# Shaping a minibinder for an Enterococcus DUF1642 protein

Our target was a DUF1642 domain-containing protein from Enterococcus faecalis.

Target sequence: MKNYYHVKTQEAYDSLMAFLEVLGCKWSGDGDKPTEVDVFDMYEEETVIEVDENKVMVLGNMSLCEVVLNVTDFIDWTPELAKSAHFCITSAIRGIVDSVCSLLDILEKNSKVLEVAMKEETTKKEPMYEIPLPYAINATGKQQYLSFNTEKDRFVCTAKSNKLKQRFTETELRENVPEFYRELAKEV

Starting binder, 66 residues: MRREERMRRLKAMARSGPRNREEFEEEYQWLKRALEGGGEDEDEEYDEEEREILRKMLEVMEEARQ

In silico complex, binder last:
Amino acid sequence: MKNYYHVKTQEAYDSLMAFLEVLGCKWSGDGDKPTEVDVFDMYEEETVIEVDENKVMVLGNMSLCEVVLNVTDFIDWTPELAKSAHFCITSAIRGIVDSVCSLLDILEKNSKVLEVAMKEETTKKEPMYEIPLPYAINATGKQQYLSFNTEKDRFVCTAKSNKLKQRFTETELRENVPEFYRELAKEV
Amino acid sequence: MRREERMRRLKAMARSGPRNREEFEEEYQWLKRALEGGGEDEDEEYDEEEREILRKMLEVMEEARQ
Repeated sequence: MKNYYHVKTQEAYDSLMAFLEVLGCKWSGDGDKPTEVDVFDMYEEETVIEVDENKVMVLGNMSLCEVVLNVTDFIDWTPELAKSAHFCITSAIRGIVDSVCSLLDILEKNSKVLEVAMKEETTKKEPMYEIPLPYAINATGKQQYLSFNTEKDRFVCTAKSNKLKQRFTETELRENVPEFYRELAKEV
Repeated sequence: MRREERMRRLKAMARSGPRNREEFEEEYQWLKRALEGGGEDEDEEYDEEEREILRKMLEVMEEARQ
């Protein structure tokens, strides 16, 4: 799936290049970083940047995309949109880093070395899931979750607990959790 | 077939714009020669659909030259 970004001004173009660089996109051919080549003056307000699923960028022209290539869905990129996109990315990364930092503080010791490693790990993360059971509330009104007791090798229903396995990877959901419960899974 | 390959090539050119003025001028001159009858390539005469694409590409490049 390809995205077609239309930029009408140099300011919008510059903001798009900064955003695509954060995403790790590269120009077709030499693999230059988005900000290393400025091509806006070629087509000015007709500038389109095509980005494919491999994060490869190609310079295009709005009229040619519409008339010759029959492209119909353009992202009209503005500096205001860039602020929202950067905020969304930064907020997601901060949440991930905060979670990793909390776990590492519990494990302690090498926090500064682990901060460097966390930069490397933010690209490796596998989603985790928990399985809340609808309509299953204990006598104290607490939500129940599908849990695995590793000592007894069986599933149980309990409120949130650190003593039982209540979080599963996608692979664990597919291989170890009965199908009915998989539909209830929510990404943590 | 030869026409299918030509059309694919034209659409690839339309998709991927030149990234610098040297590539721009090479493509611009190529387009002008192609519309003037394709005389250097006597085995390939562009049909009207292909010529409309060539004209649109040339129009875009003439606007960009200004």

The target's site combined a helical hydrophobic patch (Leu64, Val68, Leu69), a second patch (Met42, Tyr43), strands bearing Glu50, Val58 and Leu59, and loops bearing Trp27, Ser28 and Val39. The binder met it with three helices and a loop.

Every structure and binding effect here was computed, not measured. Each mutant was built on, and compared with, the best design so far, which we'll call the template.

## 1. Ile53 to Arg, Val60 to Ile

In the binder's third helix, Ile53 rested against target Val68, and Val60 against target Tyr43, Asn61 and Leu64. The mutant ranked far lower, with no reliable bound structure. Arginine's charge may have suited the hydrophobic patch poorly, or isoleucine may have crowded its neighbours.

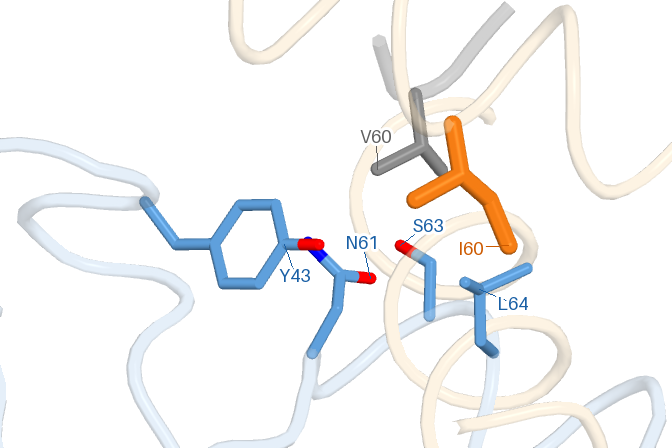
Val60 to Ile, overlaid on the template's pose, with the old side chain gray, the new one orange, and target Tyr43, Asn61 and Leu64 blue. Dashes in these pictures mark polar contacts in a single prediction; the description keeps to bonds found in a majority of the models.

## 2. Asn20 to Ser, Ile53 to Thr

Asn20, in the binder's loop, grazed target Met42, while Ile53 met target Val68. The predicted effect was strongly negative, leaving the binder's placement uncertain. Threonine, smaller and more polar, may have covered that valine poorly.

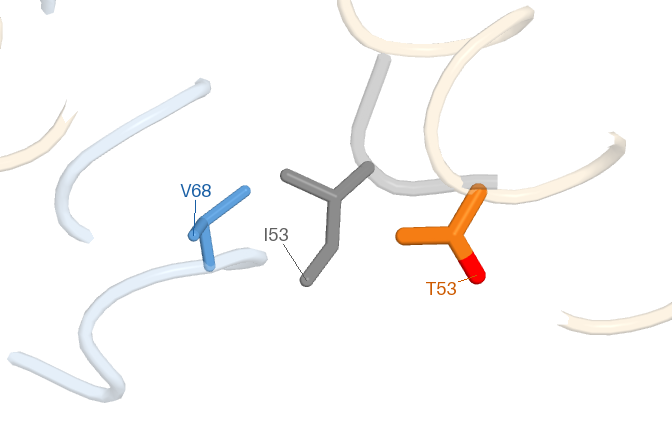
Ile53 to Thr, overlaid beside target Val68.

## 3. Arg15 to Tyr, Gly17 to Ile

First-helix Arg15 formed a salt bridge with target Glu50, and the loop's Gly17 made a backbone hydrogen bond with target Leu59. These mutations were predicted to weaken binding greatly, and no dependable contacts emerged. Tyrosine cannot form that bridge, and isoleucine restricts the backbone; either could have mattered.

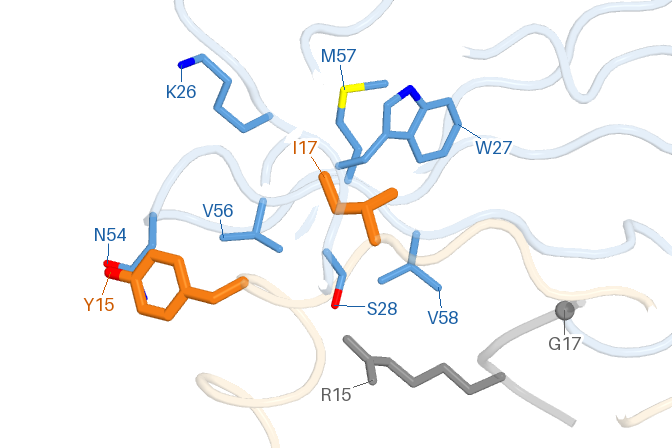
Arg15 to Tyr and Gly17 to Ile, overlaid near target Trp27, Ser28 and Val58.

## 4. Arg15 to Glu, Ala64 to Leu

Arg15 paired with target Glu50 but also lay near the like-charged target Lys2; third-helix Ala64 touched target Tyr43. The mutant ranked much lower and lacked a trustworthy pose. Repulsion between glutamates perhaps outweighed any attraction to the lysine, though leucine's bulk was another suspect.

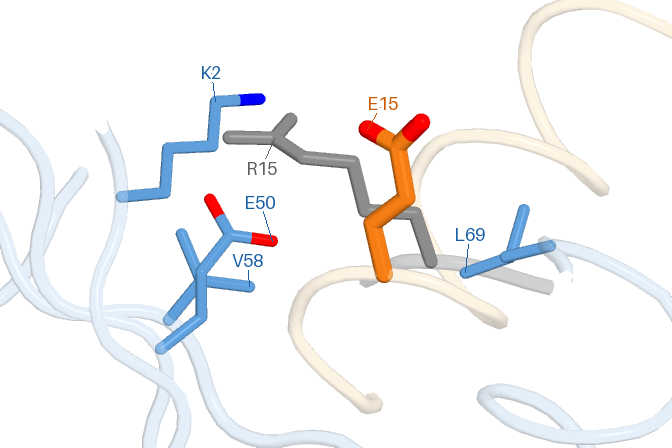
Arg15 to Glu, overlaid near target Lys2 and Glu50.

## 5. Lys11 to Leu, Asn20 to Thr

First-helix Lys11 only brushed target Val68 and Leu69, as Asn20 did target Met42. The predicted effect was positive, and this mutant became the template.

Leu11 settled against target Leu69, while Thr20 stayed marginal. Elsewhere, binder Arg19 reached target Leu59, binder Lys56 reached target Val67, and binder Arg21 hydrogen-bonded to target Asp41's backbone. Leucine plausibly extended the hydrophobic seam, although neither mutation was tested alone.

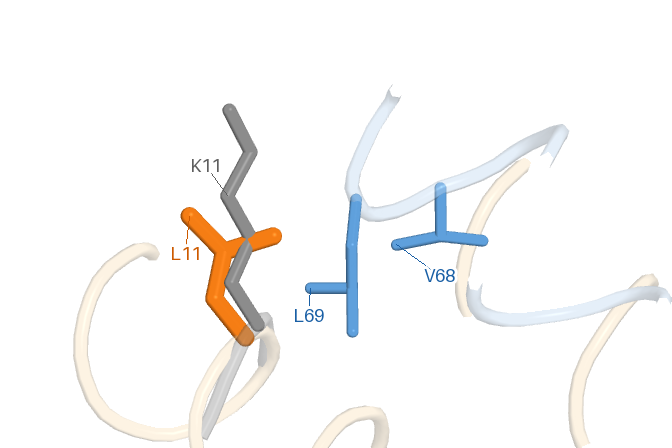
Lys11 to Leu beside target Val68 and Leu69.

## 6. Ala14 to Leu, Arg19 to Glu

First-helix Ala14 touched target Val68. The loop's Arg19 lay against target Trp27, Val39 and Leu59 and hydrogen-bonded to target Ser28's backbone. The pair was predicted to destabilize the complex severely, and no clear arrangement remained. Glutamate lacks arginine's reach and hydrogen-bond donors, a possible cause alongside crowding by leucine.

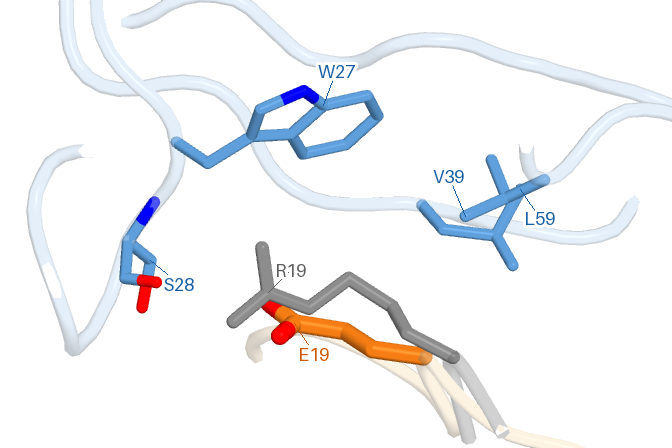
Arg19 to Glu, overlaid near target Trp27, Ser28, Val39 and Leu59.

## 7. Arg19 to Glu, Arg21 to Asn

Arg19 engaged the target's loops, while second-helix Arg21 contacted target Asp41 and Met42. This mutant ranked far below the template, without a credible pose. Two setbacks sharing Glu19 suggested that this arginine mattered, but didn't isolate it.

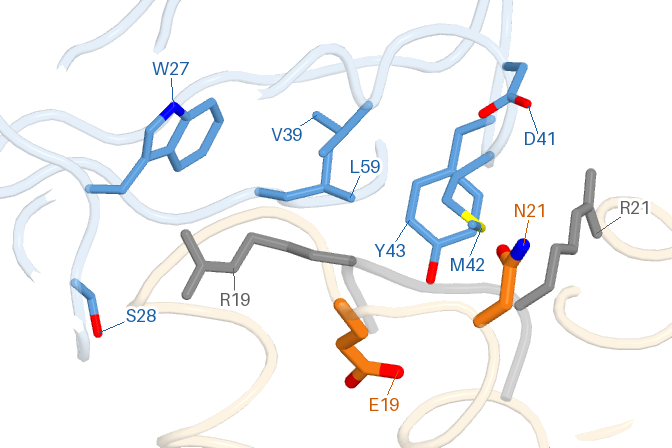
Arg19 to Glu and Arg21 to Asn, overlaid near target Trp27, Asp41 and Met42.

## 8. Thr20 to Ser, Lys56 to Val

Thr20 skimmed target Met42, and third-helix Lys56 stretched across target Leu64, Val67 and Val68. Binding was predicted to weaken sharply, and the new contacts were uncertain. Lysine's long hydrocarbon stem may have covered surface that valine couldn't reach.

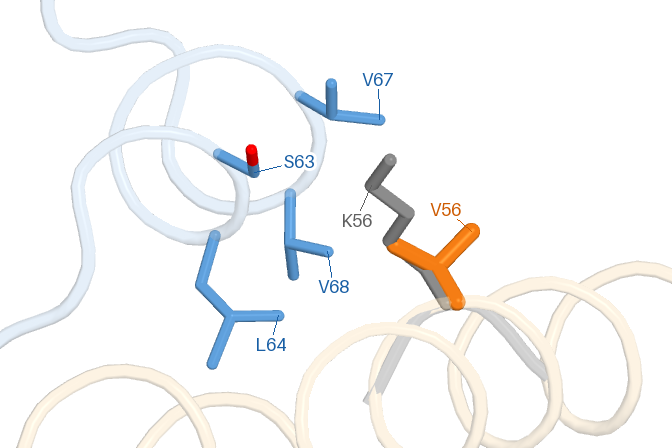
Lys56 to Val near target Leu64, Val67 and Val68.

## 9. Ala14 to Met, Val60 to Ile

Ala14 faced target Val68, and Val60 sat among target Tyr43, Asn61 and Leu64. The predicted effect was large and negative, with no convincing placement. Both side chains stayed hydrophobic but grew, so space may have been limiting.

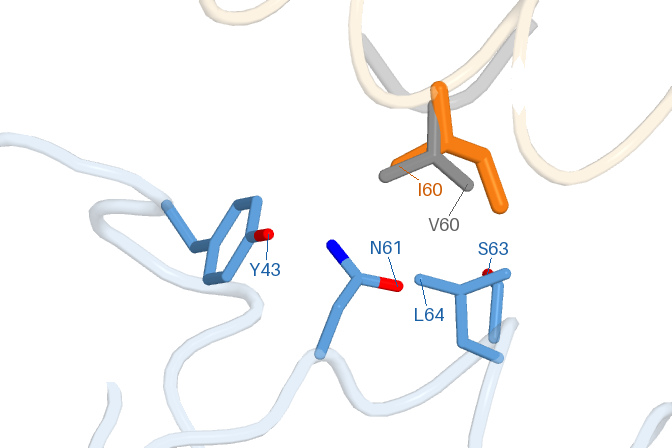
Val60 to Ile among target Tyr43, Asn61 and Leu64.

## 10. Ala14 to Met, Arg15 to Leu

Ala14 adjoined target Val68, while Arg15 touched target Glu50 and Leu69. The mutant ranked much lower, its interface unresolved. Added hydrophobicity apparently couldn't make up for the salt bridge, or methionine didn't fit.

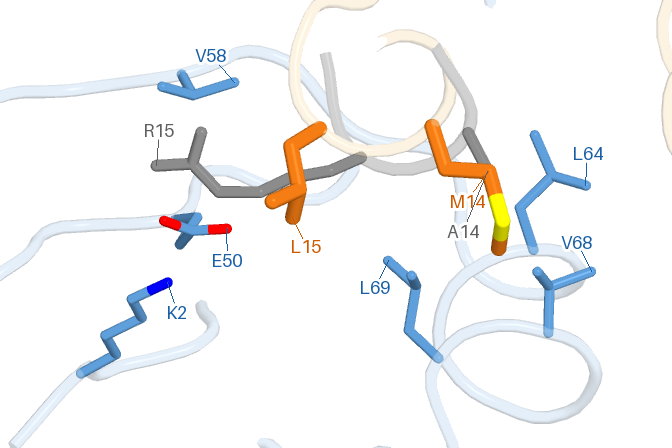
Ala14 to Met and Arg15 to Leu, overlaid near target Glu50, Val68 and Leu69.

## 11. Val60 to Phe, Ala64 to Leu

One helical turn apart, binder Val60 and Ala64 both touched target Tyr43. Enlarging them was predicted to destabilize the complex greatly, and no reliable geometry emerged. The extra bulk may have held the third helix off the target.

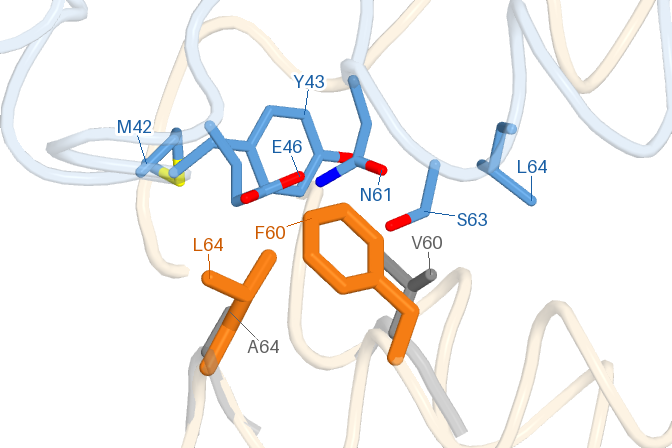
Val60 to Phe and Ala64 to Leu, overlaid near target Tyr43, Asn61 and Leu64.

## 12. Ile53 to Met, Met57 to Ser

Third-helix Ile53 and Met57 covered target Val68 and Leu64, respectively. Here the predicted effect was heavily negative, and the binder couldn't be placed with confidence. Serine probably gave up hydrophobic coverage, while flexible methionine may have replaced isoleucine imperfectly.

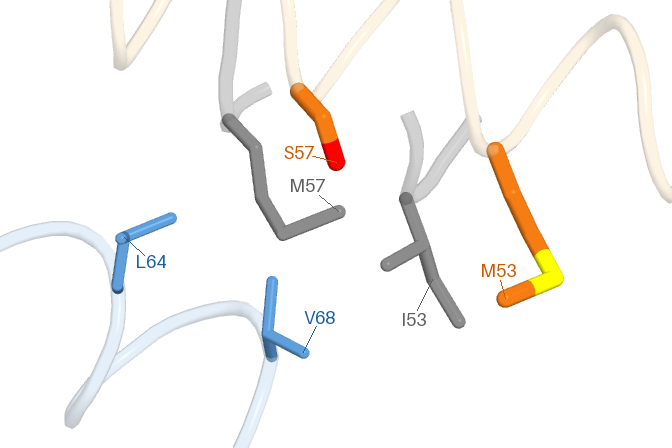
Ile53 to Met and Met57 to Ser, overlaid beside target Leu64 and Val68.

## 13. Thr20 to Asn, Met61 to Leu

Thr20 scarcely met target Met42, and third-helix Met61 had no lasting target contact. The mutant ranked far lower, with no dependable pose. Contacts didn't explain this; since the starting binder had tolerated Asn20, Leu61 may have disturbed the binder's own packing.

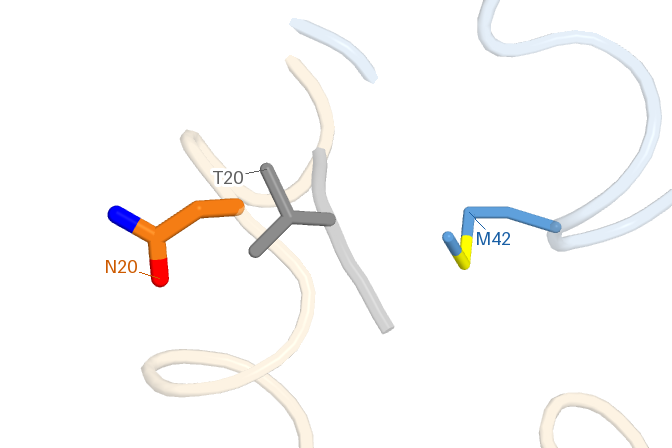
Thr20 to Asn, overlaid beside target Met42.

## 14. Leu11 to Val, Arg15 to Glu

Leu11 leaned on target Leu69, and Arg15 bridged to target Glu50. The mutations were predicted to weaken binding drastically, leaving the contacts undefined. Every mutant replacing Arg15 had fared badly, consistent with an important salt bridge, though valine's shorter reach could have contributed.

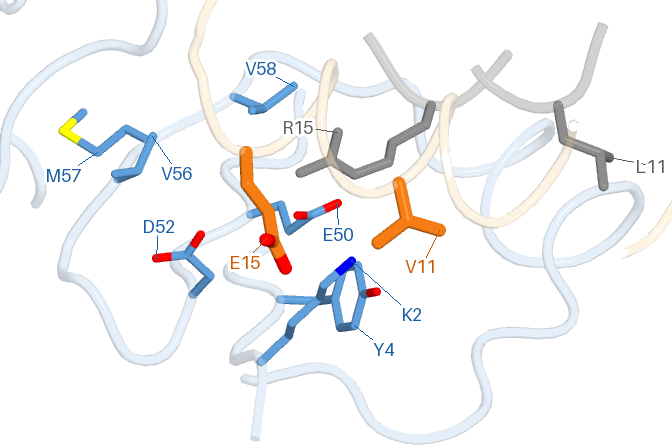
Leu11 to Val and Arg15 to Glu, overlaid near target Lys2, Glu50 and Val58.

## 15. Glu27 to Arg, Glu50 to Met

The binder's own Glu27 and Glu50, in its second and third helices, made no persistent target contact. This mutant ranked higher and became the template. Neither new residue engaged the target steadily, so contacts offered no explanation. Shedding negative charge may have helped against this acidic target, or benefited the binder's fold.

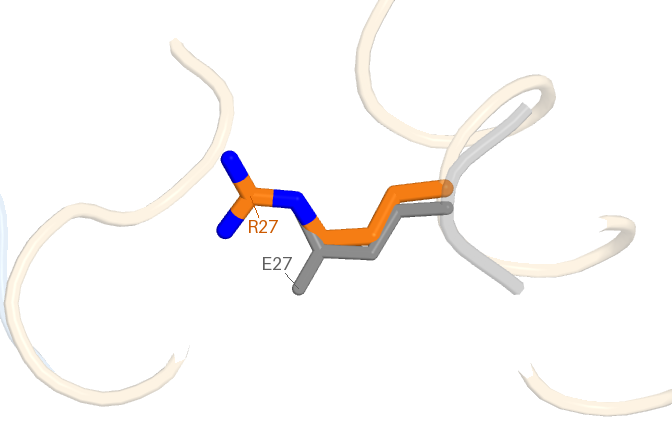
Glu27 to Arg, with no target residue near enough to draw.

## 16. Ala12 to Glu, Ser16 to Asn

First-helix Ala12 had no regular target partner, and the loop's Ser16 lightly touched target Val58 and Leu59. The pair was predicted to stabilize the complex and was kept.

Asn16 now nestled against target Val58, and binder Arg19 gained a hydrogen bond to target Ser28, while Glu12 remained unengaged. A better-seated loop was a plausible reason, though Glu12 might have helped indirectly.

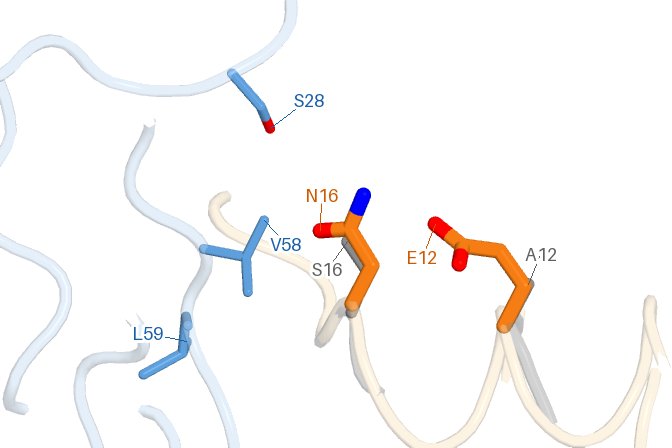
Ala12 to Glu and Ser16 to Asn, with target Ser28, Val58 and Leu59.

## What this target wants from a binder

The best design was mutant 16, which ranked far higher than the start and had a confidently predicted interface. It carried Lys11 to Leu, Ala12 to Glu, Ser16 to Asn, Asn20 to Thr, Glu27 to Arg and Glu50 to Met.

Final sequence: MRREERMRRLLEMARNGPRTREEFEERYQWLKRALEGGGEDEDEEYDEEMREILRKMLEVMEEARQ

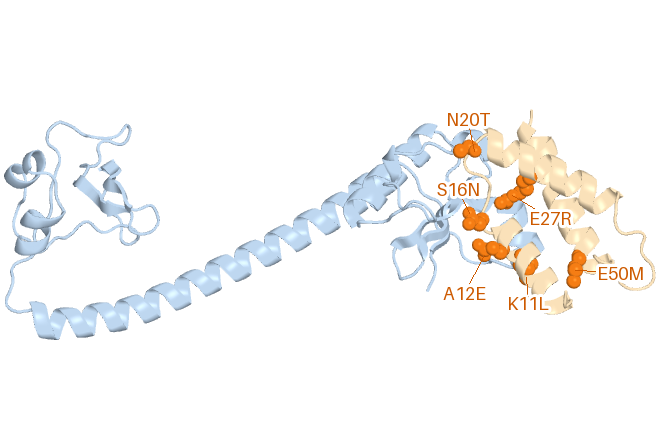
The final complex, with the target pale blue, the binder pale orange, and side chains differing from the start as orange spheres.

So what did we learn? Mutations came in pairs, so lessons about single positions remain inferences. The predictions favored keeping the binder's polar anchors: Arg15 for target Glu50, Gly17 against target Leu59's backbone, Arg19 at target Trp27 and Ser28, and Arg21 at target Asp41.

They also favored fitted hydrophobic coverage. Binder Leu11, Ile53, Met57 and the long Lys56 covered the target's helical patch, compact Val60 met target Tyr43, and aromatic Phe24 met target Met42.

The predictions disfavored mutants that replaced the anchoring arginines, enlarged binder positions 14, 60 or 64, or put polar residues at 53 or 57. Predicted gains came from changing residues with little or no target contact, as with Leu11 and Asn16, while leaving the central contacts intact.